# Shaping a minibinder for a bacterial inositol monophosphatase

Our target is a bacterial inositol monophosphatase, an enzyme that removes the phosphate from inositol monophosphate.

Target sequence: MRRPLKLKRASPSRSVSKPTGNSPAGGNIVPTTDSPWVERFLVLHRQVRDAVMESGRAESGARNAKGDDVKLFDLAANDAALAALRKLKLPVVVDSEESGQLKIGSGTPRHRLVLDPVDGSDNWARGLPLSALSCAVLPVDAFLHPDWVEAALVGLFDQDTPLIALKGSGAWRGKDRLQTFSVRTVARAMISIELNHHSPSPGLTRLMSAARGVRSYGSASRALSLVAEGATDAHVDVRGRLTAESYLAAARLVIEAGGWVTGLDGGPLATPENLTDRVSLIAASSRELCARIAEVLGKG

Against it we set a 75-residue minibinder, in which an N-terminal loop leads into two helices.

Starting binder: MLKDDPFTFPSPIPKPFEKEMKKLIKKYDKAIKKADNDLNGEEVKKIKKEIKKVYLKSREKDWKDFKKKLKKEDK

The site spreads across several target loops and neighboring helices. Aromatic F143 and W148 lie near acidic D141 and D147. Farther along, G266, G267 and P268 adjoin a helix carrying R287, E288 and R292.

All the structures and binding effects we will see are computed, and none has been tested experimentally. We compare each variant with the parent, meaning the best design so far. Mutations always belong to the binder, and the partners they touch belong to the target.

## 1. K52I, R59K, F66Y

We begin on the binder's second helix. K52 touches F143 and T271 and forms a salt bridge with E273, R59 rests on P268, and F66 lies against R287 and E288.

Per the model, binding moves neither up nor down, so we keep the parent. The pose shifts, I52 trades the salt bridge for contact with W148, K59 keeps P268, and Y66 hydrogen-bonds to E288's backbone. Gains and losses may simply cancel.

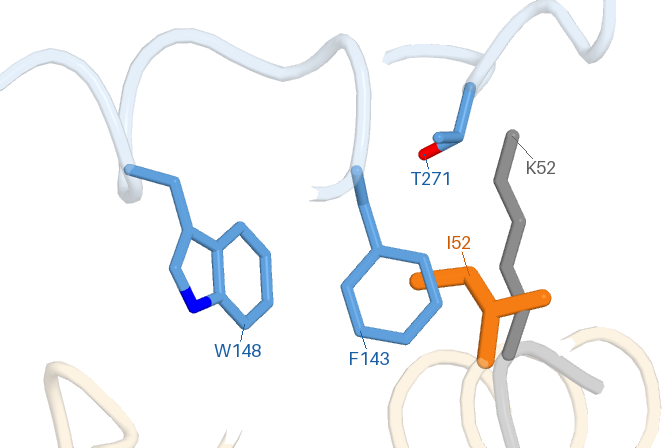
K52I beside target F143, W148 and T271, with the old side chain gray, the new one orange and the target's residues blue. Dashes in these pictures mark polar contacts in a single prediction; some don't hold up in repeat predictions, and the text doesn't count them.

## 2. F9Y, Y55R, L70S

The binder's F9 nestles against F143 and W148, Y55 touches W148 and hydrogen-bonds to D147, and L70 leans on E288 and R292.

The probable effect is a severe impairment. The model cannot place this variant reliably, so we have no new contacts to read. All three positions become more polar, which may suit the nonpolar contacts poorly.

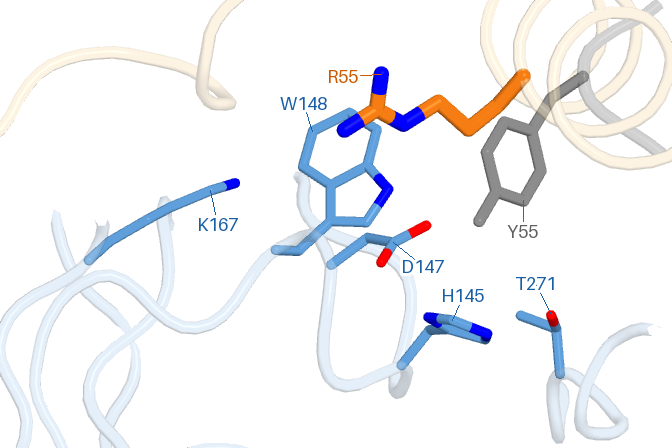
Y55R with target H145, D147 and W148.

## 3. D62R, F66Q, D74K

Here the binder's D62 pairs with R287 and D74 with R292, while F66 covers R287 and E288.

With this variant, the binder is predicted to hold far more loosely. Again no dependable pose emerges. Two charge reversals would put positive side chains opposite arginines, a plausible source of repulsion, though the aromatic ring disappears too.

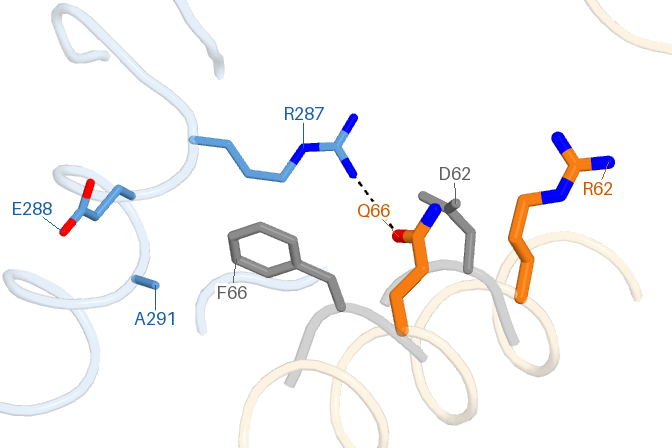
F66Q and D62R with target R287, E288 and A291.

## 4. Y28D, K52M, F66W

Y28, on the binder's first helix, hydrogen-bonds to D141. K52 contacts F143, T271 and E273, and F66 meets R287 and E288.

The computed verdict is strongly unfavorable. In a shifted pose, M52 lacks the salt bridge and W66 extends to A291. D28 pairs with the target's R9 but also sits near D141. Replacing a hydrogen bond with like-charge repulsion is a reasonable suspect.

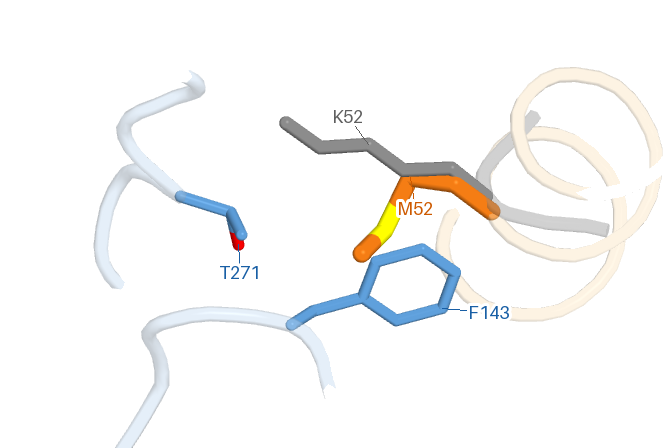
K52M with target F143 and T271.

## 5. F7Y, L39I, I51V

These binder residues each have one partner: F7 touches T108, L39 touches D141, and I51 touches F143.

Modeled binding stays about level, and the parent stays. Y7 moves over to R110 and V140, while I39 and V51 keep their partners. These conservative swaps apparently preserve enough of the fit.

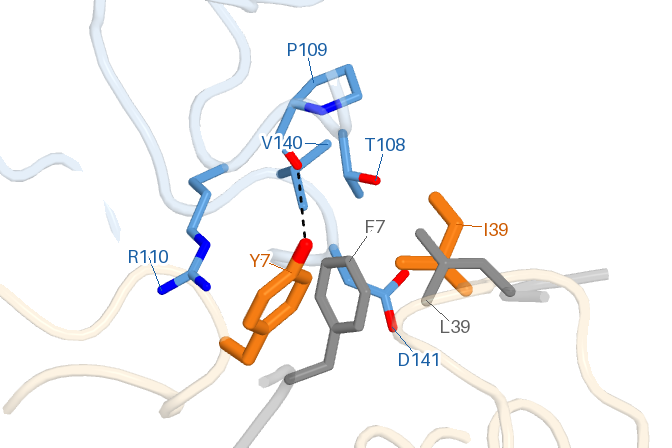
F7Y and L39I with target T108, R110, V140 and D141.

## 6. P10S, L39Q, F66L

The binder's P10 fits against P139, A142 and W148, and its backbone hydrogen-bonds to W148. L39 meets D141, and F66 meets R287 and E288.

A major impairment is probable. The binder shifts, S10 hydrogen-bonds to D147 and R252, Q39 stays by D141, and L66 retains only R287. The D62 salt bridge also vanishes. New polar bonds apparently cannot replace the lost contacts.

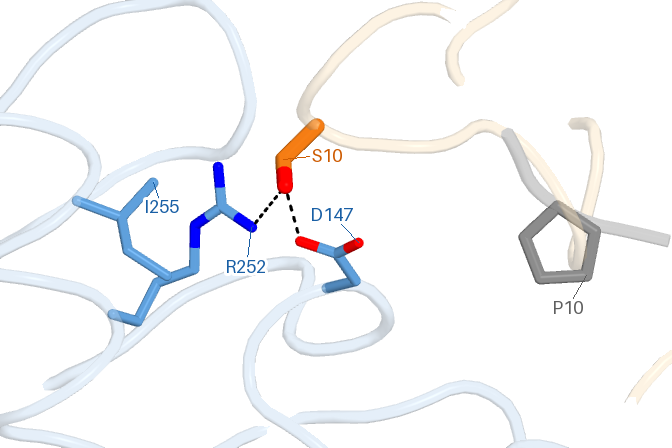
P10S with target D147, R252 and I255.

## 7. Y28F, W63E, L70K

Y28 offers its hydroxyl to D141, W63 spreads over G266, G267, P268 and A291, and L70 contacts E288 and R292.

Once these mutations are made, we expect much looser binding. The pose changes, F28 has no stable partner, and E63 only grazes the target, although K70 gains a salt bridge to E295. Losing the hydroxyl could matter, as could putting a charge against the glycine-proline surface.

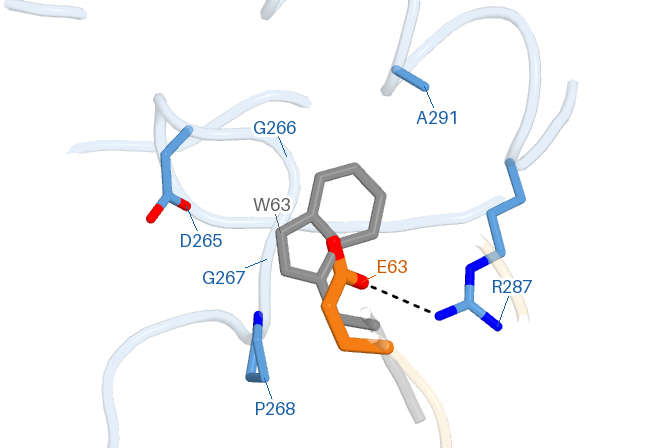
W63E with target G266, G267, P268 and A291.

## 8. P6Y, S11D, L70H

The binder's P6 just brushes R110, S11 makes a backbone hydrogen bond to W148, and L70 rests against E288 and R292.

The prediction is favorable, and this variant becomes the parent. Y6 lies against T108, R110 and V140, hydrogen-bonds to R110, and pairs its backbone with that of D141. D11 bonds backbone to backbone with D147 and forms a salt bridge with R252, despite nearby E256. H70 hydrogen-bonds to E295. A better-anchored loop is a likely explanation, but we cannot divide the credit among the three.

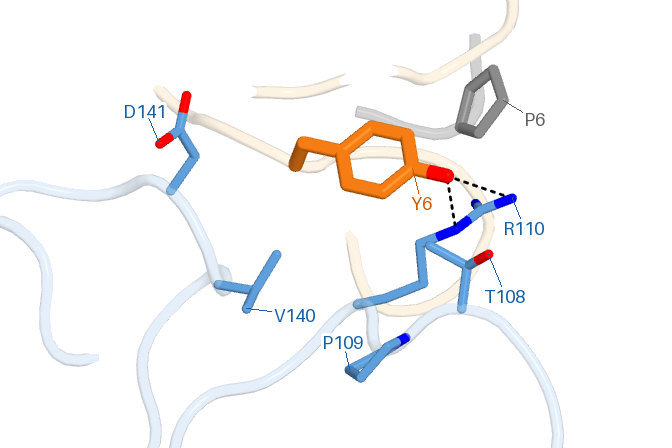
P6Y with target T108, R110, V140 and D141.

## 9. K3R, Y28F, L56E

In our new parent, K3 skims R110, Y28 hydrogen-bonds to D141, and L56 hardly reaches T271.

According to the model, binding falls steeply. R3 brings positive charge close to R110, E56 remains peripheral, and F28 touches D141 without a hydrogen bond. The binder's Y6 also loses its backbone pairing. This is the third large loss involving position 28, which points toward the tyrosine hydroxyl without isolating it.

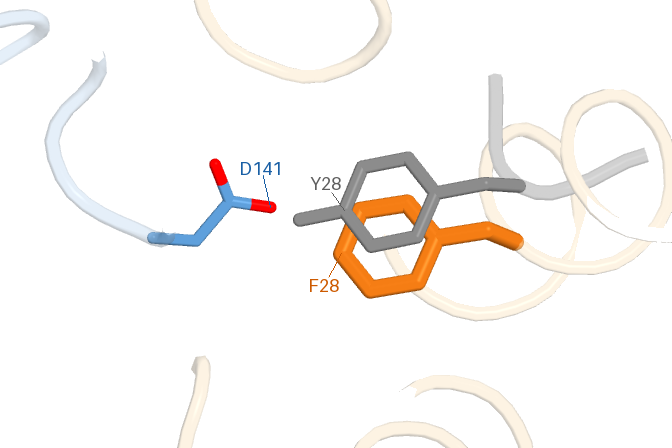
Y28F with target D141.

## 10. K3R, P10N, Y55F

K3 again starts at the edge of R110. P10 now sits against D147 and W148, and Y55 touches W148 while hydrogen-bonding to H145 and D147.

We read this as a probable impairment. R3 makes little contact, N10 turns to K167, and F55 keeps its neighbors but loses both hydrogen bonds. This patch seems to suit a ring with a polar tip, though losing the proline may also loosen the loop.

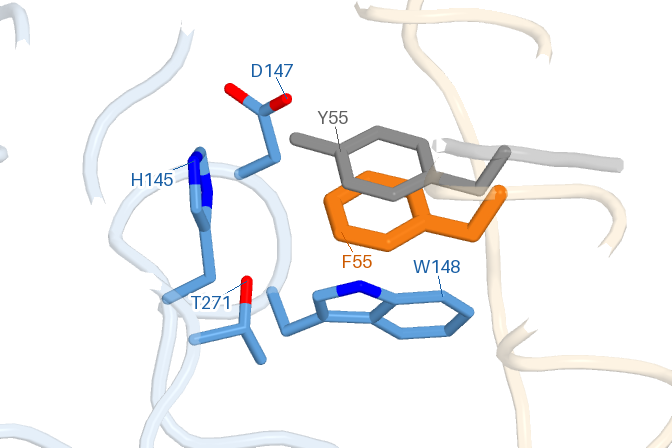
Y55F with target H145, D147 and W148.

## 11. F7M, P12N, I13V

In the binder's loop, F7 now contacts D141, A142, F143 and W148. P12 rests on W260, and I13 has no lasting partner.

With these mutations, the binder is predicted to grip more tightly, so we carry all three forward. M7 keeps A142, F143 and W148. N12 retains W260 and adds a hydrogen bond to D147, while V13 remains unengaged. The added bond may help, and flexible methionine may fit the aromatic patch more easily.

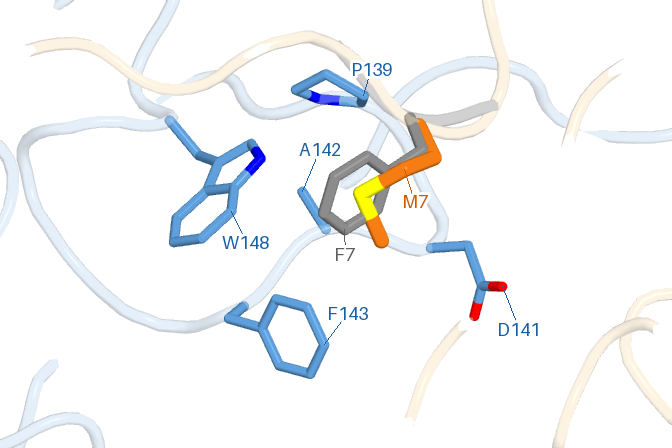
F7M with target A142, F143 and W148.

## 12. T8N, D62A, D74A

The binder's T8 touches P139 and hydrogen-bonds to E150 and, through its backbone, to W148. D62 and D74 still pair with R287 and R292.

The modeled effect is highly unfavorable, with no trustworthy pose. Alanine removes both salt bridges without introducing repulsion, suggesting that the attraction itself matters. However, T8N could also disturb the loop.

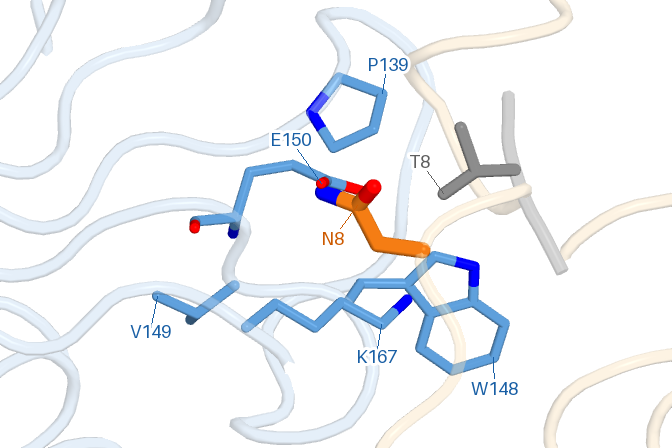
T8N with target P139, W148 and E150.

## 13. L39M, D62I, W63Y

L39 lies against V140 and D141, D62 pairs with R287, and W63 covers G266, G267 and P268.

Computed binding drops sharply. In a displaced pose, Y63 keeps all three partners, but M39 and I62 lose steady contact, and the binder's D4 lets go of R110 and H111. Every variant lacking D62 has fared badly, so its salt bridge is our leading suspect.

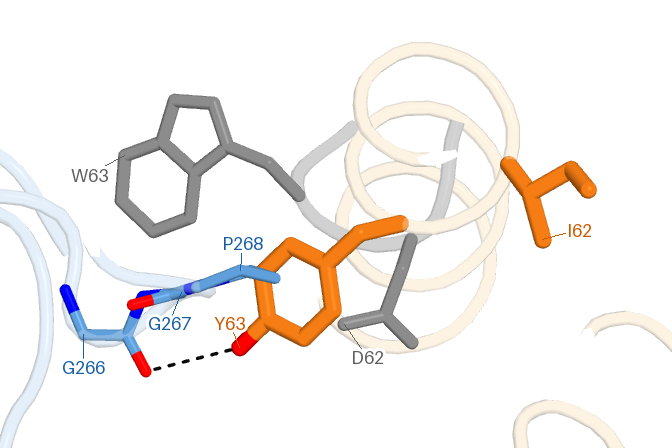
W63Y and D62I with target G266, G267 and P268.

## 14. D5N, N12K, K48N

D5 lightly touches R110 and P139, and N12 contacts W260 and hydrogen-bonds to D147. K48 lies along F143 and holds D141 through both a salt bridge and a bond to its backbone.

Binding is probably impaired. N5 stays marginal, K12 loses the hydrogen bond without forming a salt bridge, and N48 keeps only the bond to D141's backbone. Asparagine likely lacks the reach and charge that position 48 uses.

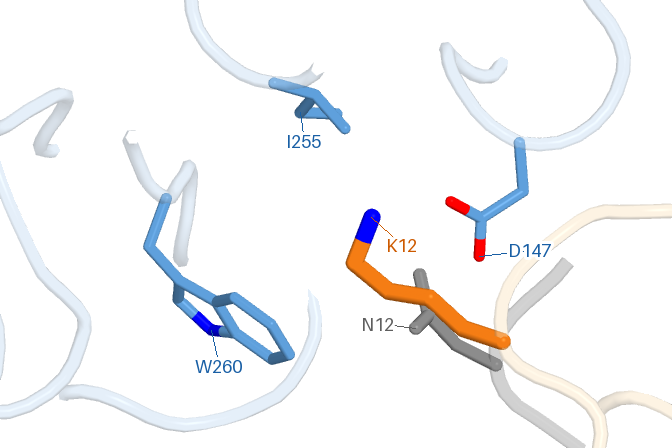
N12K with target D147, I255 and W260.

## 15. L2V, L56Y, D74E

The binder's L2 touches the target's S35, L56 grazes T271, and D74 pairs with R292 close to E295.

This variant is expected to bind about as before, and we keep the parent. V2 loses contact, while Y56 meets P268 and hydrogen-bonds to L269 and T271. E74 preserves the salt bridge, but the binder's H70 loses its bond to E295. The gains may merely offset the losses.

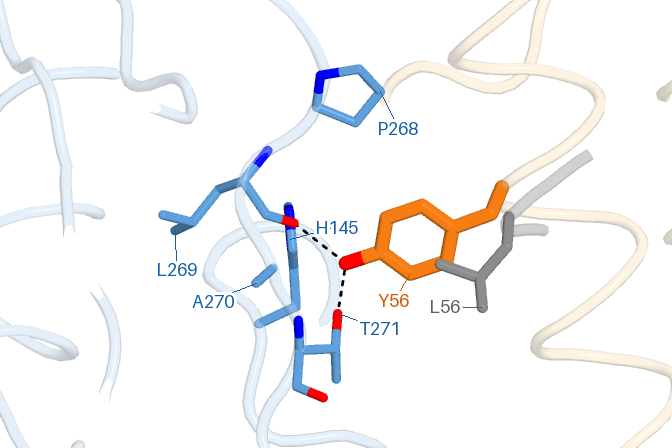
L56Y with target P268, L269 and T271.

## 16. R59Q, W63N, H70Y

R59 rests on P268, near the like-charged R287. W63 covers G266 through P268, and H70 touches A291 and hydrogen-bonds to E295.

The model shows essentially no effect, so the parent stands. Q59 and N63 both retain P268, and Y70 keeps the E295 bond while adding R292. Tryptophan at 63 therefore looks replaceable, perhaps because reduced repulsion and the larger ring at 70 compensate.

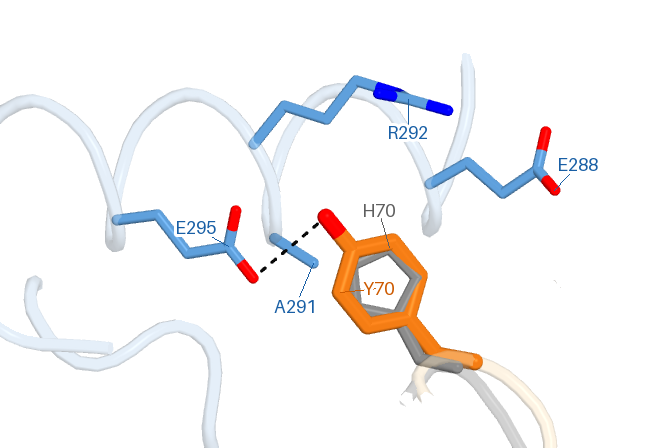
H70Y with target A291, R292 and E295.

## 17. Y6E, Y28A, R59Y

Y6 engages T108, R110, V140 and D141's backbone. Y28 hydrogen-bonds to D141, and R59 sits on P268.

Per the model, binding moves far downward. The pose shifts, E6 merely brushes H111, and A28 loses contact, although Y59 gains a hydrogen bond to H145. Removing two tyrosines around D141 probably costs more than that bond returns.

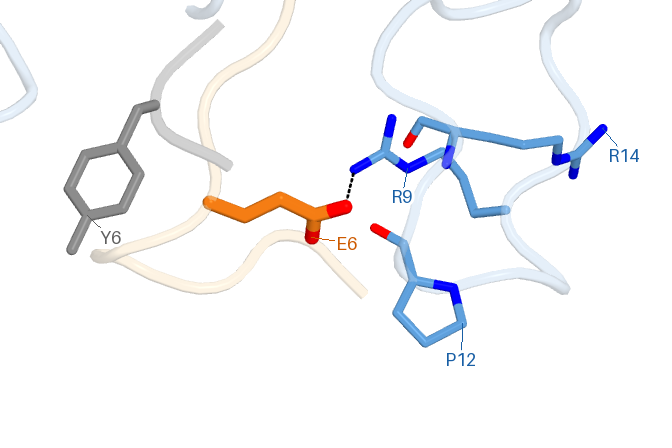
Y6E with the target's R9, P12 and R14.

## What this target wants

Our best design is variant 11, predicted to bind far better than the start, with a confidently modeled interface. It carries P6Y, F7M, S11D, P12N, I13V and L70H.

Final binder: MLKDDYMTFPDNVPKPFEKEMKKLIKKYDKAIKKADNDLNGEEVKKIKKEIKKVYLKSREKDWKDFKKKHKKEDK

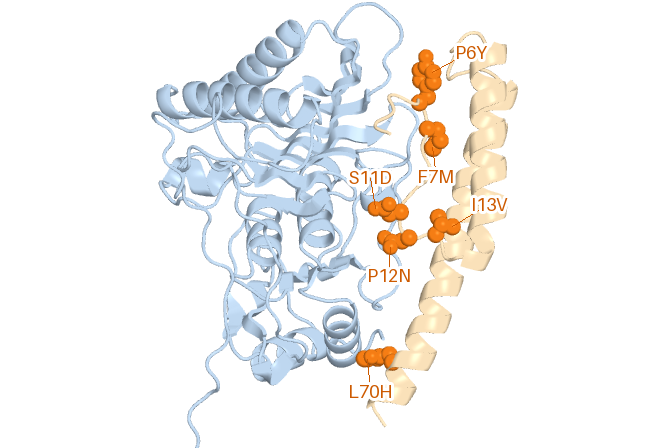
The final complex, with the target pale blue, the binder pale orange and the side chains that differ from the start as orange spheres.

Because mutations came in groups, the preference at any one position is an inference. The predictions favor a binder loop held closely along the target: tyrosine at 6 against R110 and V140, a hydrophobic side chain at 7 beside F143 and W148, proline at 10, an acid at 11 for R252, and asparagine at 12 for D147.

Around the target's D141 and D147, they favor side chains that combine bulk with a hydrogen-bond donor, namely the binder's Y28, K48 and Y55. Along the target's helix, they favor aspartate at 62 for R287, phenylalanine or tyrosine at 66, histidine or tyrosine at 70 for E295, and either acid at 74 for R292.

The models argue against stripping the hydroxyls from 28 and 55, neutralizing or reversing the acids at 62 and 74, and trading the loop's nonpolar contacts for scattered polar ones.